The site on this Crp/Fnr family transcriptional regulator, from an unclassified Colwellia, posed a problem of mixed chemistry. Its largely helical surface set aromatic and aliphatic side chains beside charged and polar ones, so a binder had to cover the greasy patches without stranding polar groups away from water or a partner. Every structure and outcome described here was predicted by computation, and none was measured at the bench.

Target sequence: MAVNLSKDLIGYLKNTLPSLPIVSINSLSKTAIKKSYVPKKVLVPIGYQWVNVWWITKGVLRLYYIDKNGNEFNKAFFSEGELVFPVASLAQDKPSIFVIETIEPVEVLEWKFKVFKNVFERELLWEKFCLPFAQKLADVKFIREWEFLTLDARSRYERLKEQHPEIVNRLPDNMLASYIGITPVSLSRLKRNL

Starting minibinder, 92 residues: SFFFFFFFDLDLSKKLQKLLLKRRKERLEKYKDDPEVREIVQAIKSGTASPEEVLDLIKKYVEKHKGSNETEVINVILHAASYGAYALKENQ

A model of the two together, with the target as the first chain:
Amino acid sequence: MAVNLSKDLIGYLKNTLPSLPIVSINSLSKTAIKKSYVPKKVLVPIGYQWVNVWWITKGVLRLYYIDKNGNEFNKAFFSEGELVFPVASLAQDKPSIFVIETIEPVEVLEWKFKVFKNVFERELLWEKFCLPFAQKLADVKFIREWEFLTLDARSRYERLKEQHPEIVNRLPDNMLASYIGITPVSLSRLKRNL
Amino acid sequence: SFFFFFFFDLDLSKKLQKLLLKRRKERLEKYKDDPEVREIVQAIKSGTASPEEVLDLIKKYVEKHKGSNETEVINVILHAASYGAYALKENQ
């Protein structure tokens, strides 16, 4: 099945790495697979290797971990126009300590991670390609820690609405509450005091 | 100390870690002429500001400068505090 990379994805790749050769774009086009997933589909179970790359064209993924009591803690959400792949060495080389799961119906372009990575490695560009993703991963981690240490729940909710309006309107309240670190009852109260 | 803890949670290749450090230094350099960012960085370097005081200084900056660039500036300062500025402080 032939897959045409959208103008959005081509633009995203060129913005990420302006030196990306046309041969690399062509290789990604030839190796991409179009896939659809039902809601609540586990794409990466705990204990399994994360072996895929996704470009999301429709829907929302979540990344979460589970404690020993079975409680889920949402770590990240990904939606349309995002490229999702294992950036950290731990996520690439070891069984996953978290779950990646669809929240709603999802449409993606999908690659095997090794195939995707090799497109950049052949041009000696892999680390340069990863750099903005590693920076974003670190940025998100530090900003969330700062938010939890310094802001009250209302301020964290307002920042989430400003930074990610596309997510706030699509997620169930229990997932939003978990992400900002409050109960669903507390979130309902925050929403009413507009 | 807790800033250094959070930074070391990233398990990146050594080559990628070097690139990230260089990028962070370049990001901080873009704000060298912002007097409020310089004030916060100086409080970090002086060693007289606790981590809690640094977090509060960032909060004050964000409250004063609400807008699209605040997240970038927060991250620039947090990365400087957690890695580069605290390393420089310990060597002074």

The binder approached mainly through helices 2, 4 and 5, along with helix 1 and the loop after it. Each candidate was made from the best design so far, called the reference, and compared with it. All swaps were in the binder.

## Candidate 1: position 27

The swap was R to H at position 27, in helix 2, where the arginine lay against target Q135 and formed a salt bridge with D139. What this did to predicted binding, relative to the reference, was reduce it.

H27 made no lasting contact, and binder N75 and H79 also lost their hold on target D139. The cost may have come from this wider loosening around the carboxylate.

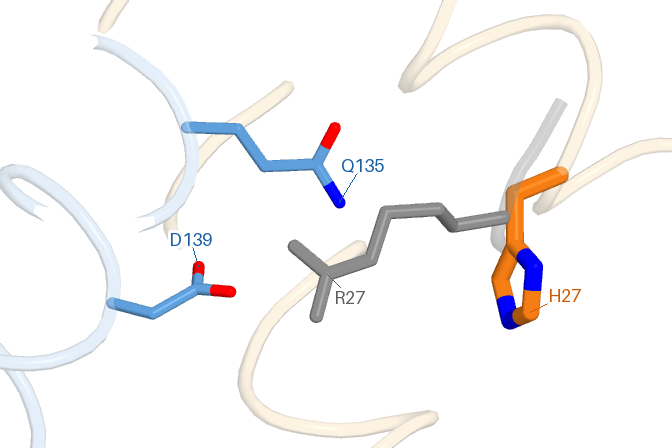
R to H at position 27, with the old side chain gray, the new one orange, and target Q135 and D139 blue. Only one of the repeated predictions is pictured each time, with dashes for its possible hydrogen bonds; some don't hold up in repeat predictions, and the text doesn't count them.

## Candidate 2: position 59

In helix 4, the swap of K to Y at position 59 replaced a lysine that rested on target L151. It yielded a binder predicted to grip less firmly than the reference.

Y59 found no steady partner, and binder I74 came away from target W146. A rigid ring probably could not settle where the flexible lysine had.

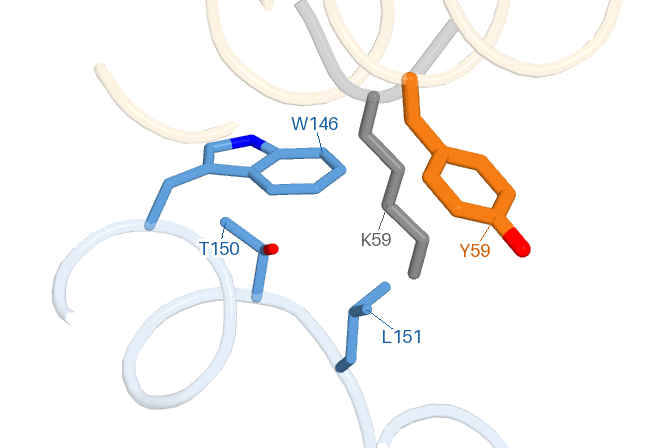
K to Y at position 59, with target W146, T150 and L151.

## Candidate 3: position 24

This candidate carried R to M at position 24, where the helix 2 arginine only grazed target A138 and F142. When it came to this swap, modelled binding got better, and M24 was carried forward.

The methionine settled against target Q135, although the salt bridge from binder E70 to target R159 was lost. An uncharged, flexible chain plausibly suited this partly nonpolar spot better than an arginine with no acidic partner on the target.

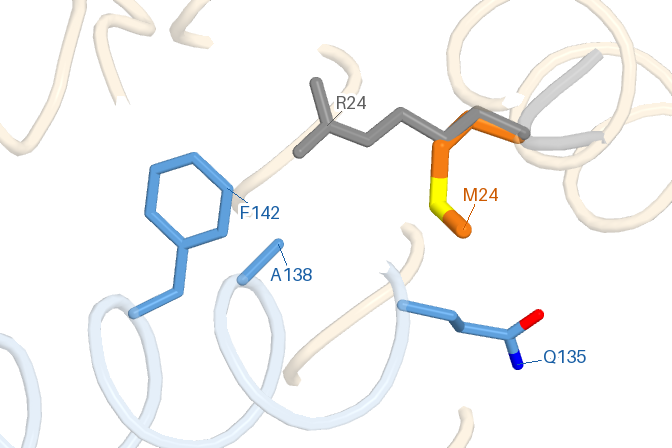
R to M at position 24, with target Q135, A138 and F142.

## Candidate 4: positions 6 and 7

Two helix 1 swaps came together, F to Y at position 6 and F to L at position 7. Neither phenylalanine touched the target consistently in this reference. What happened to computed binding was that it went down.

Y6 lay against target A138, K141 and F142, while L7 stayed free. Elsewhere, binder M24, I58 and K59 lost contacts with target Q135, W146 and T150, respectively. Those losses may have outweighed the local gain, but this candidate could not show which swap was responsible.

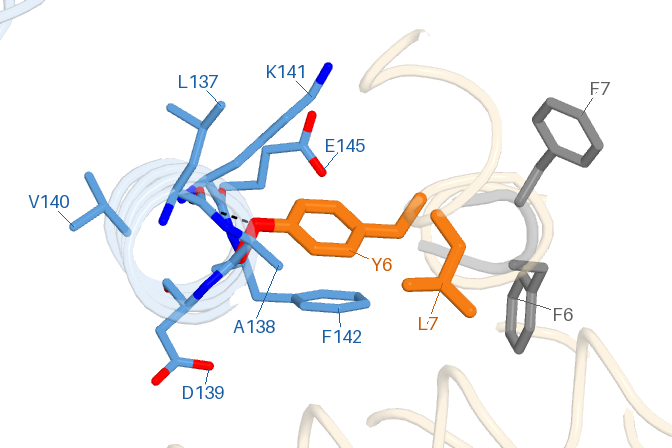
F to Y at position 6 and F to L at position 7, with the old binder laid onto the new pose near target A138, K141 and F142.

## Candidate 5: positions 11 and 75

The swaps were D to G at position 11, in the loop, and N to S at position 75, in helix 5. D11 had hydrogen-bonded to target S89 and L90 and leaned on L90, while N75 had touched target D139 and I143. The candidate's predicted affinity increased, and both swaps entered the reference.

G11 made backbone-to-backbone hydrogen bonds with target S89 and L90, S75 hydrogen-bonded to target D139, and binder L12 gained contact with target A88. Glycine may have let the loop fit more closely, and the small hydroxyl may have suited the carboxylate, but neither swap was tested alone.

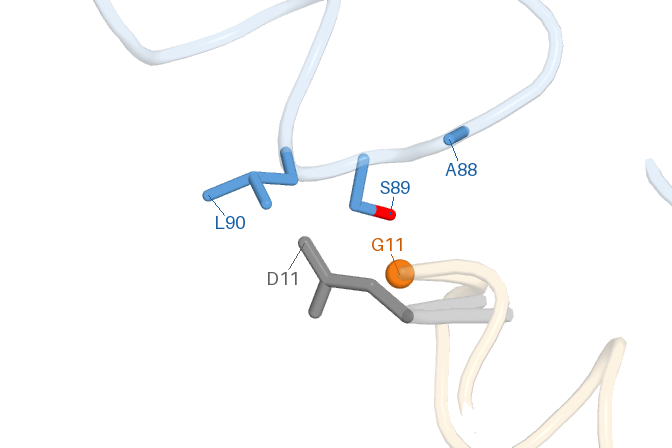
D to G at position 11, with target A88, S89 and L90.

## Candidate 6: position 16

The swap of L to R at position 16 replaced a helix 2 leucine nestled among target E127, C130, L131 and A134. Its effect on expected binding, relative to the reference, was to reduce it sharply.

The candidate could not be placed reliably on the target, so its contacts were unknown. Most likely, a long, charged side chain could not be accommodated in this mainly nonpolar patch, even with a glutamate nearby.

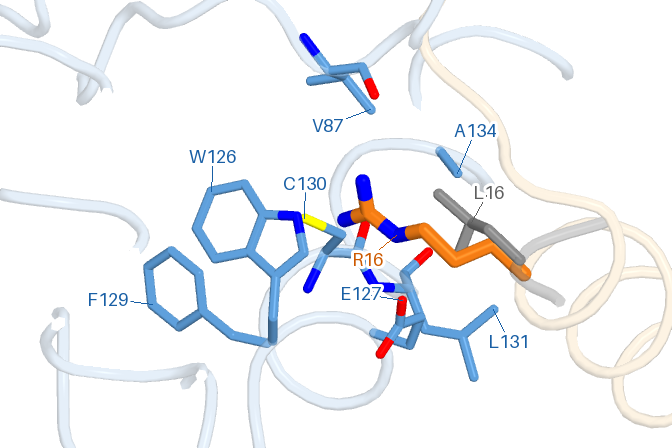
L to R at position 16, with the variant laid onto the earlier design's pose near target E127, C130, L131 and A134.

## Candidate 7: position 7

Here F to L at position 7 came alone, in a reference where the phenylalanine rested on target F142. The resulting binder was predicted to hold the target less firmly.

L7 kept no regular contact. Binder F6 and D9 picked up target K141, but binder L55 lost target L149 and T150, and binder I58 lost target W146. The aromatic contact had perhaps helped seat the binder so that helix 4 could engage.

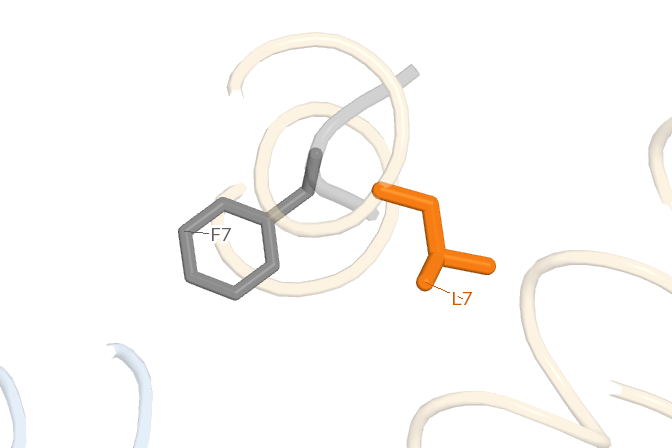
F to L at position 7, with the old binder laid onto the new pose and no target residue close enough to draw.

## Candidate 8: position 12

The swap was L to I at position 12, where the loop leucine sat against target A88 and A134. With this swap, modelled binding stayed about where it was, and the reference kept its leucine.

I12 only brushed target V87, A88, S89 and A134. Since the looser fit cost nothing evident, the exact branching of this hydrophobic side chain seemed to matter little.

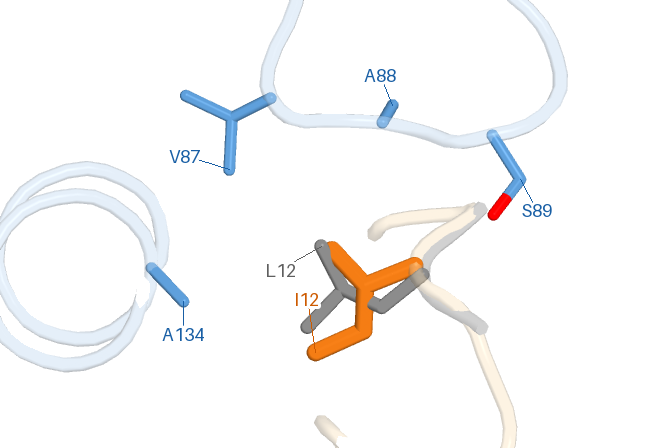
L to I at position 12, with target V87, A88, S89 and A134.

## Candidate 9: position 27

This time the swap was R to V at position 27, again replacing the arginine that touched target Q135 and paired with D139. What happened to predicted binding was that it essentially stayed put, and the swap was not kept.

V27 had no stable contact, and the binder shifted. Its P51 reached target W146 and T150, and its G11 gained a hydrogen bond to target S89, while contacts with target L149 and the hydrogen bond from binder R23 to target Q135 disappeared. The new pose may have compensated for the missing salt bridge, as had not happened with histidine.

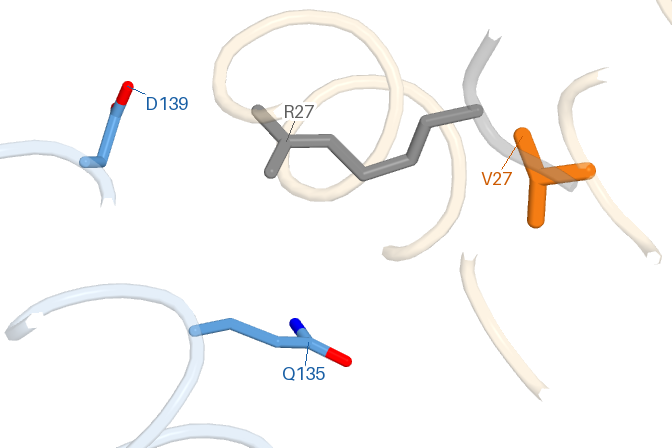
R to V at position 27, with target Q135 and D139.

## Candidate 10: positions 7 and 23

This candidate combined F to L at position 7 with R to Y at position 23. F7 had touched target F142, while R23, in helix 2, had lain along target L131 and hydrogen-bonded to Q135. Computed affinity decreased greatly.

L7 again lacked a steady partner, and Y23 touched target Q135 without the hydrogen bond. Binder G11, R27 and I58 also lost contacts with target L90, Q135 and W146, respectively. The position 7 swap alone had cost less against the same reference, so the tyrosine probably added harm, perhaps by giving up arginine's hydrogen bond.

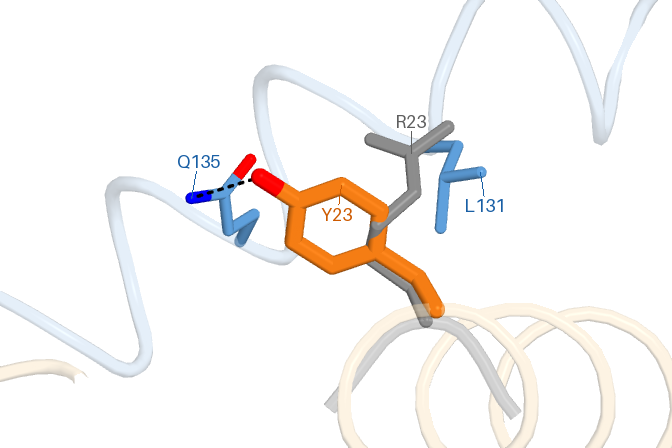
R to Y at position 23, with target L131 and Q135.

## Candidate 11: position 62

The swap of V to I at position 62 enlarged a helix 4 side chain that sat against target W146. What it did to modelled binding was lower it.

Although larger, I62 barely reached the tryptophan. The extra carbon may have forced an orientation that fitted the ring less well.

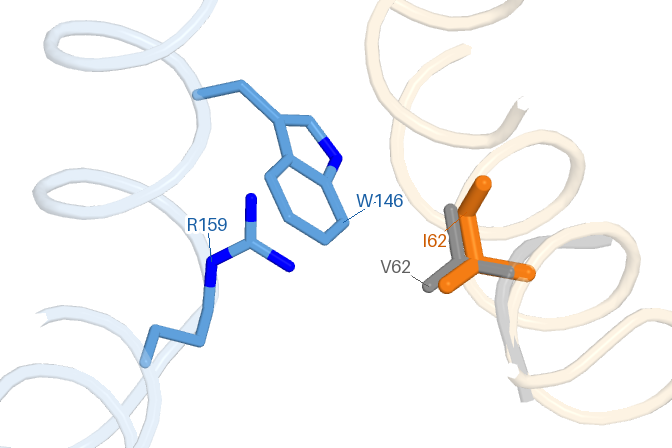
V to I at position 62, with target W146 and R159.

## Candidate 12: position 71

In helix 5, T to K at position 71 replaced a threonine that touched target I143. This yielded a binder predicted to grip more firmly, which became the new reference.

K71 kept the contact with target I143 and also reached Q163. Lysine's long hydrocarbon stem probably covered the isoleucine while extending toward the polar rim, and no salt bridge was seen.

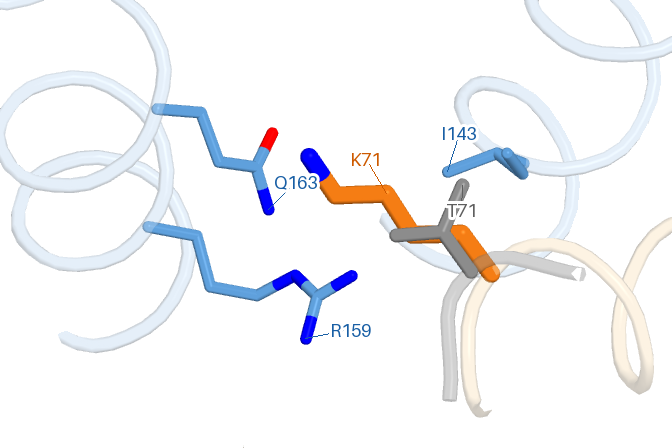
T to K at position 71, with target I143, R159 and Q163.

## Candidate 13: positions 54 and 83

The swaps were V to I at position 54, in helix 4, and Y to F at position 83, in helix 5. Neither old residue had a persistent target contact. When it came to this pair, expected binding stayed roughly level, and neither swap was kept.

The new residues were likewise off the interface, which may explain why these conservative changes passed unnoticed.

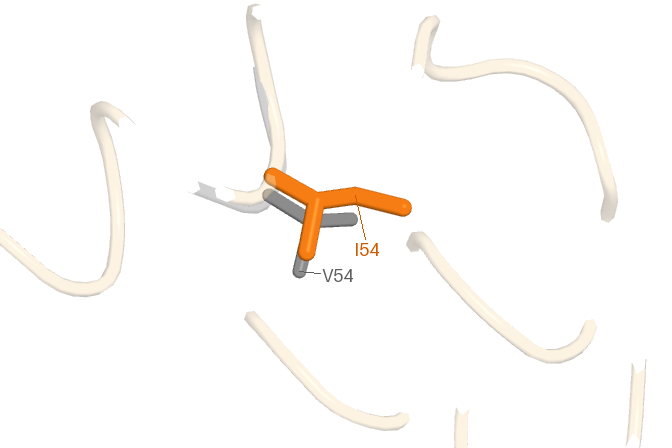
V to I at position 54, with no target residue near enough to draw.

## Candidate 14: position 61

The swap of Y to F at position 61 removed a hydroxyl from a helix 4 residue with no regular target contact. What happened to predicted binding was that it fell steeply.

F61 also stayed off the target. Binder F2 and L55 lost target L149, while new contacts appeared, including a salt bridge from binder E72 to target R159. These exchanges did not explain so large a drop, though the hydroxyl might have supported the binder's own fold.

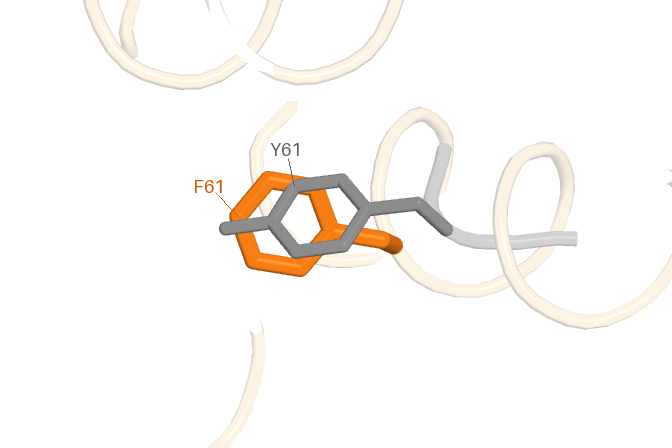
Y to F at position 61, with no target residue near enough to draw.

## Candidate 15: position 6

Here F to Y at position 6 came alone. In this reference, F6 lay against target F142 and E145 and made a backbone hydrogen bond to K141. The candidate's computed affinity was about maintained, and the reference stood.

Y6 only skimmed target K141, but binder K59 gained a hydrogen bond to the backbone of target T150, and binder S82 met target F142, possibly offsetting the loss. In hindsight, position 7 was the likelier source of candidate 4's decline, although the references differed.

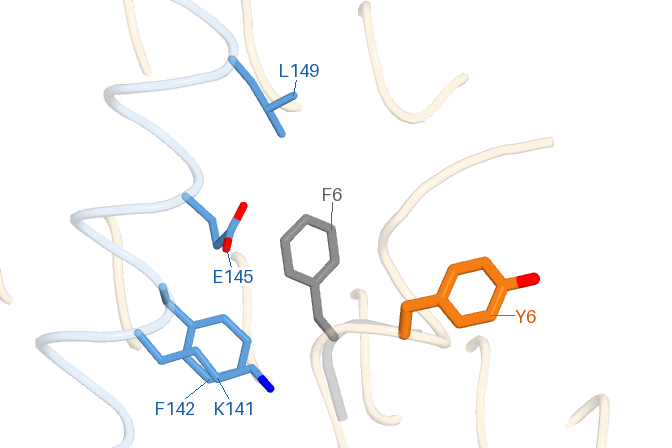
F to Y at position 6, with target K141, F142, E145 and L149.

## The resulting design

The best design was candidate 12, predicted to bind far better than the start, with a confidently modelled interface. It carried D to G at position 11, R to M at position 24, T to K at position 71 and N to S at position 75.

Final sequence: SFFFFFFFDLGLSKKLQKLLLKRMKERLEKYKDDPEVREIVQAIKSGTASPEEVLDLIKKYVEKHKGSNEKEVISVILHAASYGAYALKENQ

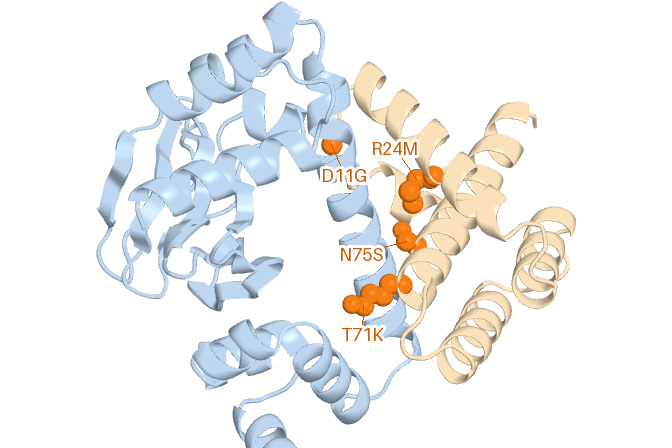
The whole final complex, with the target pale blue, the binder pale orange, and side chains that differ from the start as orange spheres.

The predictions favored nonpolar cover for two target patches. Binder L10, L12, L16, L19 and L20 covered the region around target L131, A134 and A138, while binder F6, L55, I58, V62, I74 and L78 covered the one around target F142, I143 and W146. Polar contacts accompanied them, from binder R23 to target Q135 and from binder R27 to target D139, though the latter was dispensable in a shifted pose.

They also favored a long side chain at binder position 71, glycine at 11 together with a small hydroxyl at 75, and methionine at 24, although it kept no steady contact in the final complex. They argued against histidine at 27, tyrosine at 59 and probably at 23, leucine at 7 and isoleucine at 62, and strongly against putting arginine at 16 or removing the hydroxyl of binder Y61.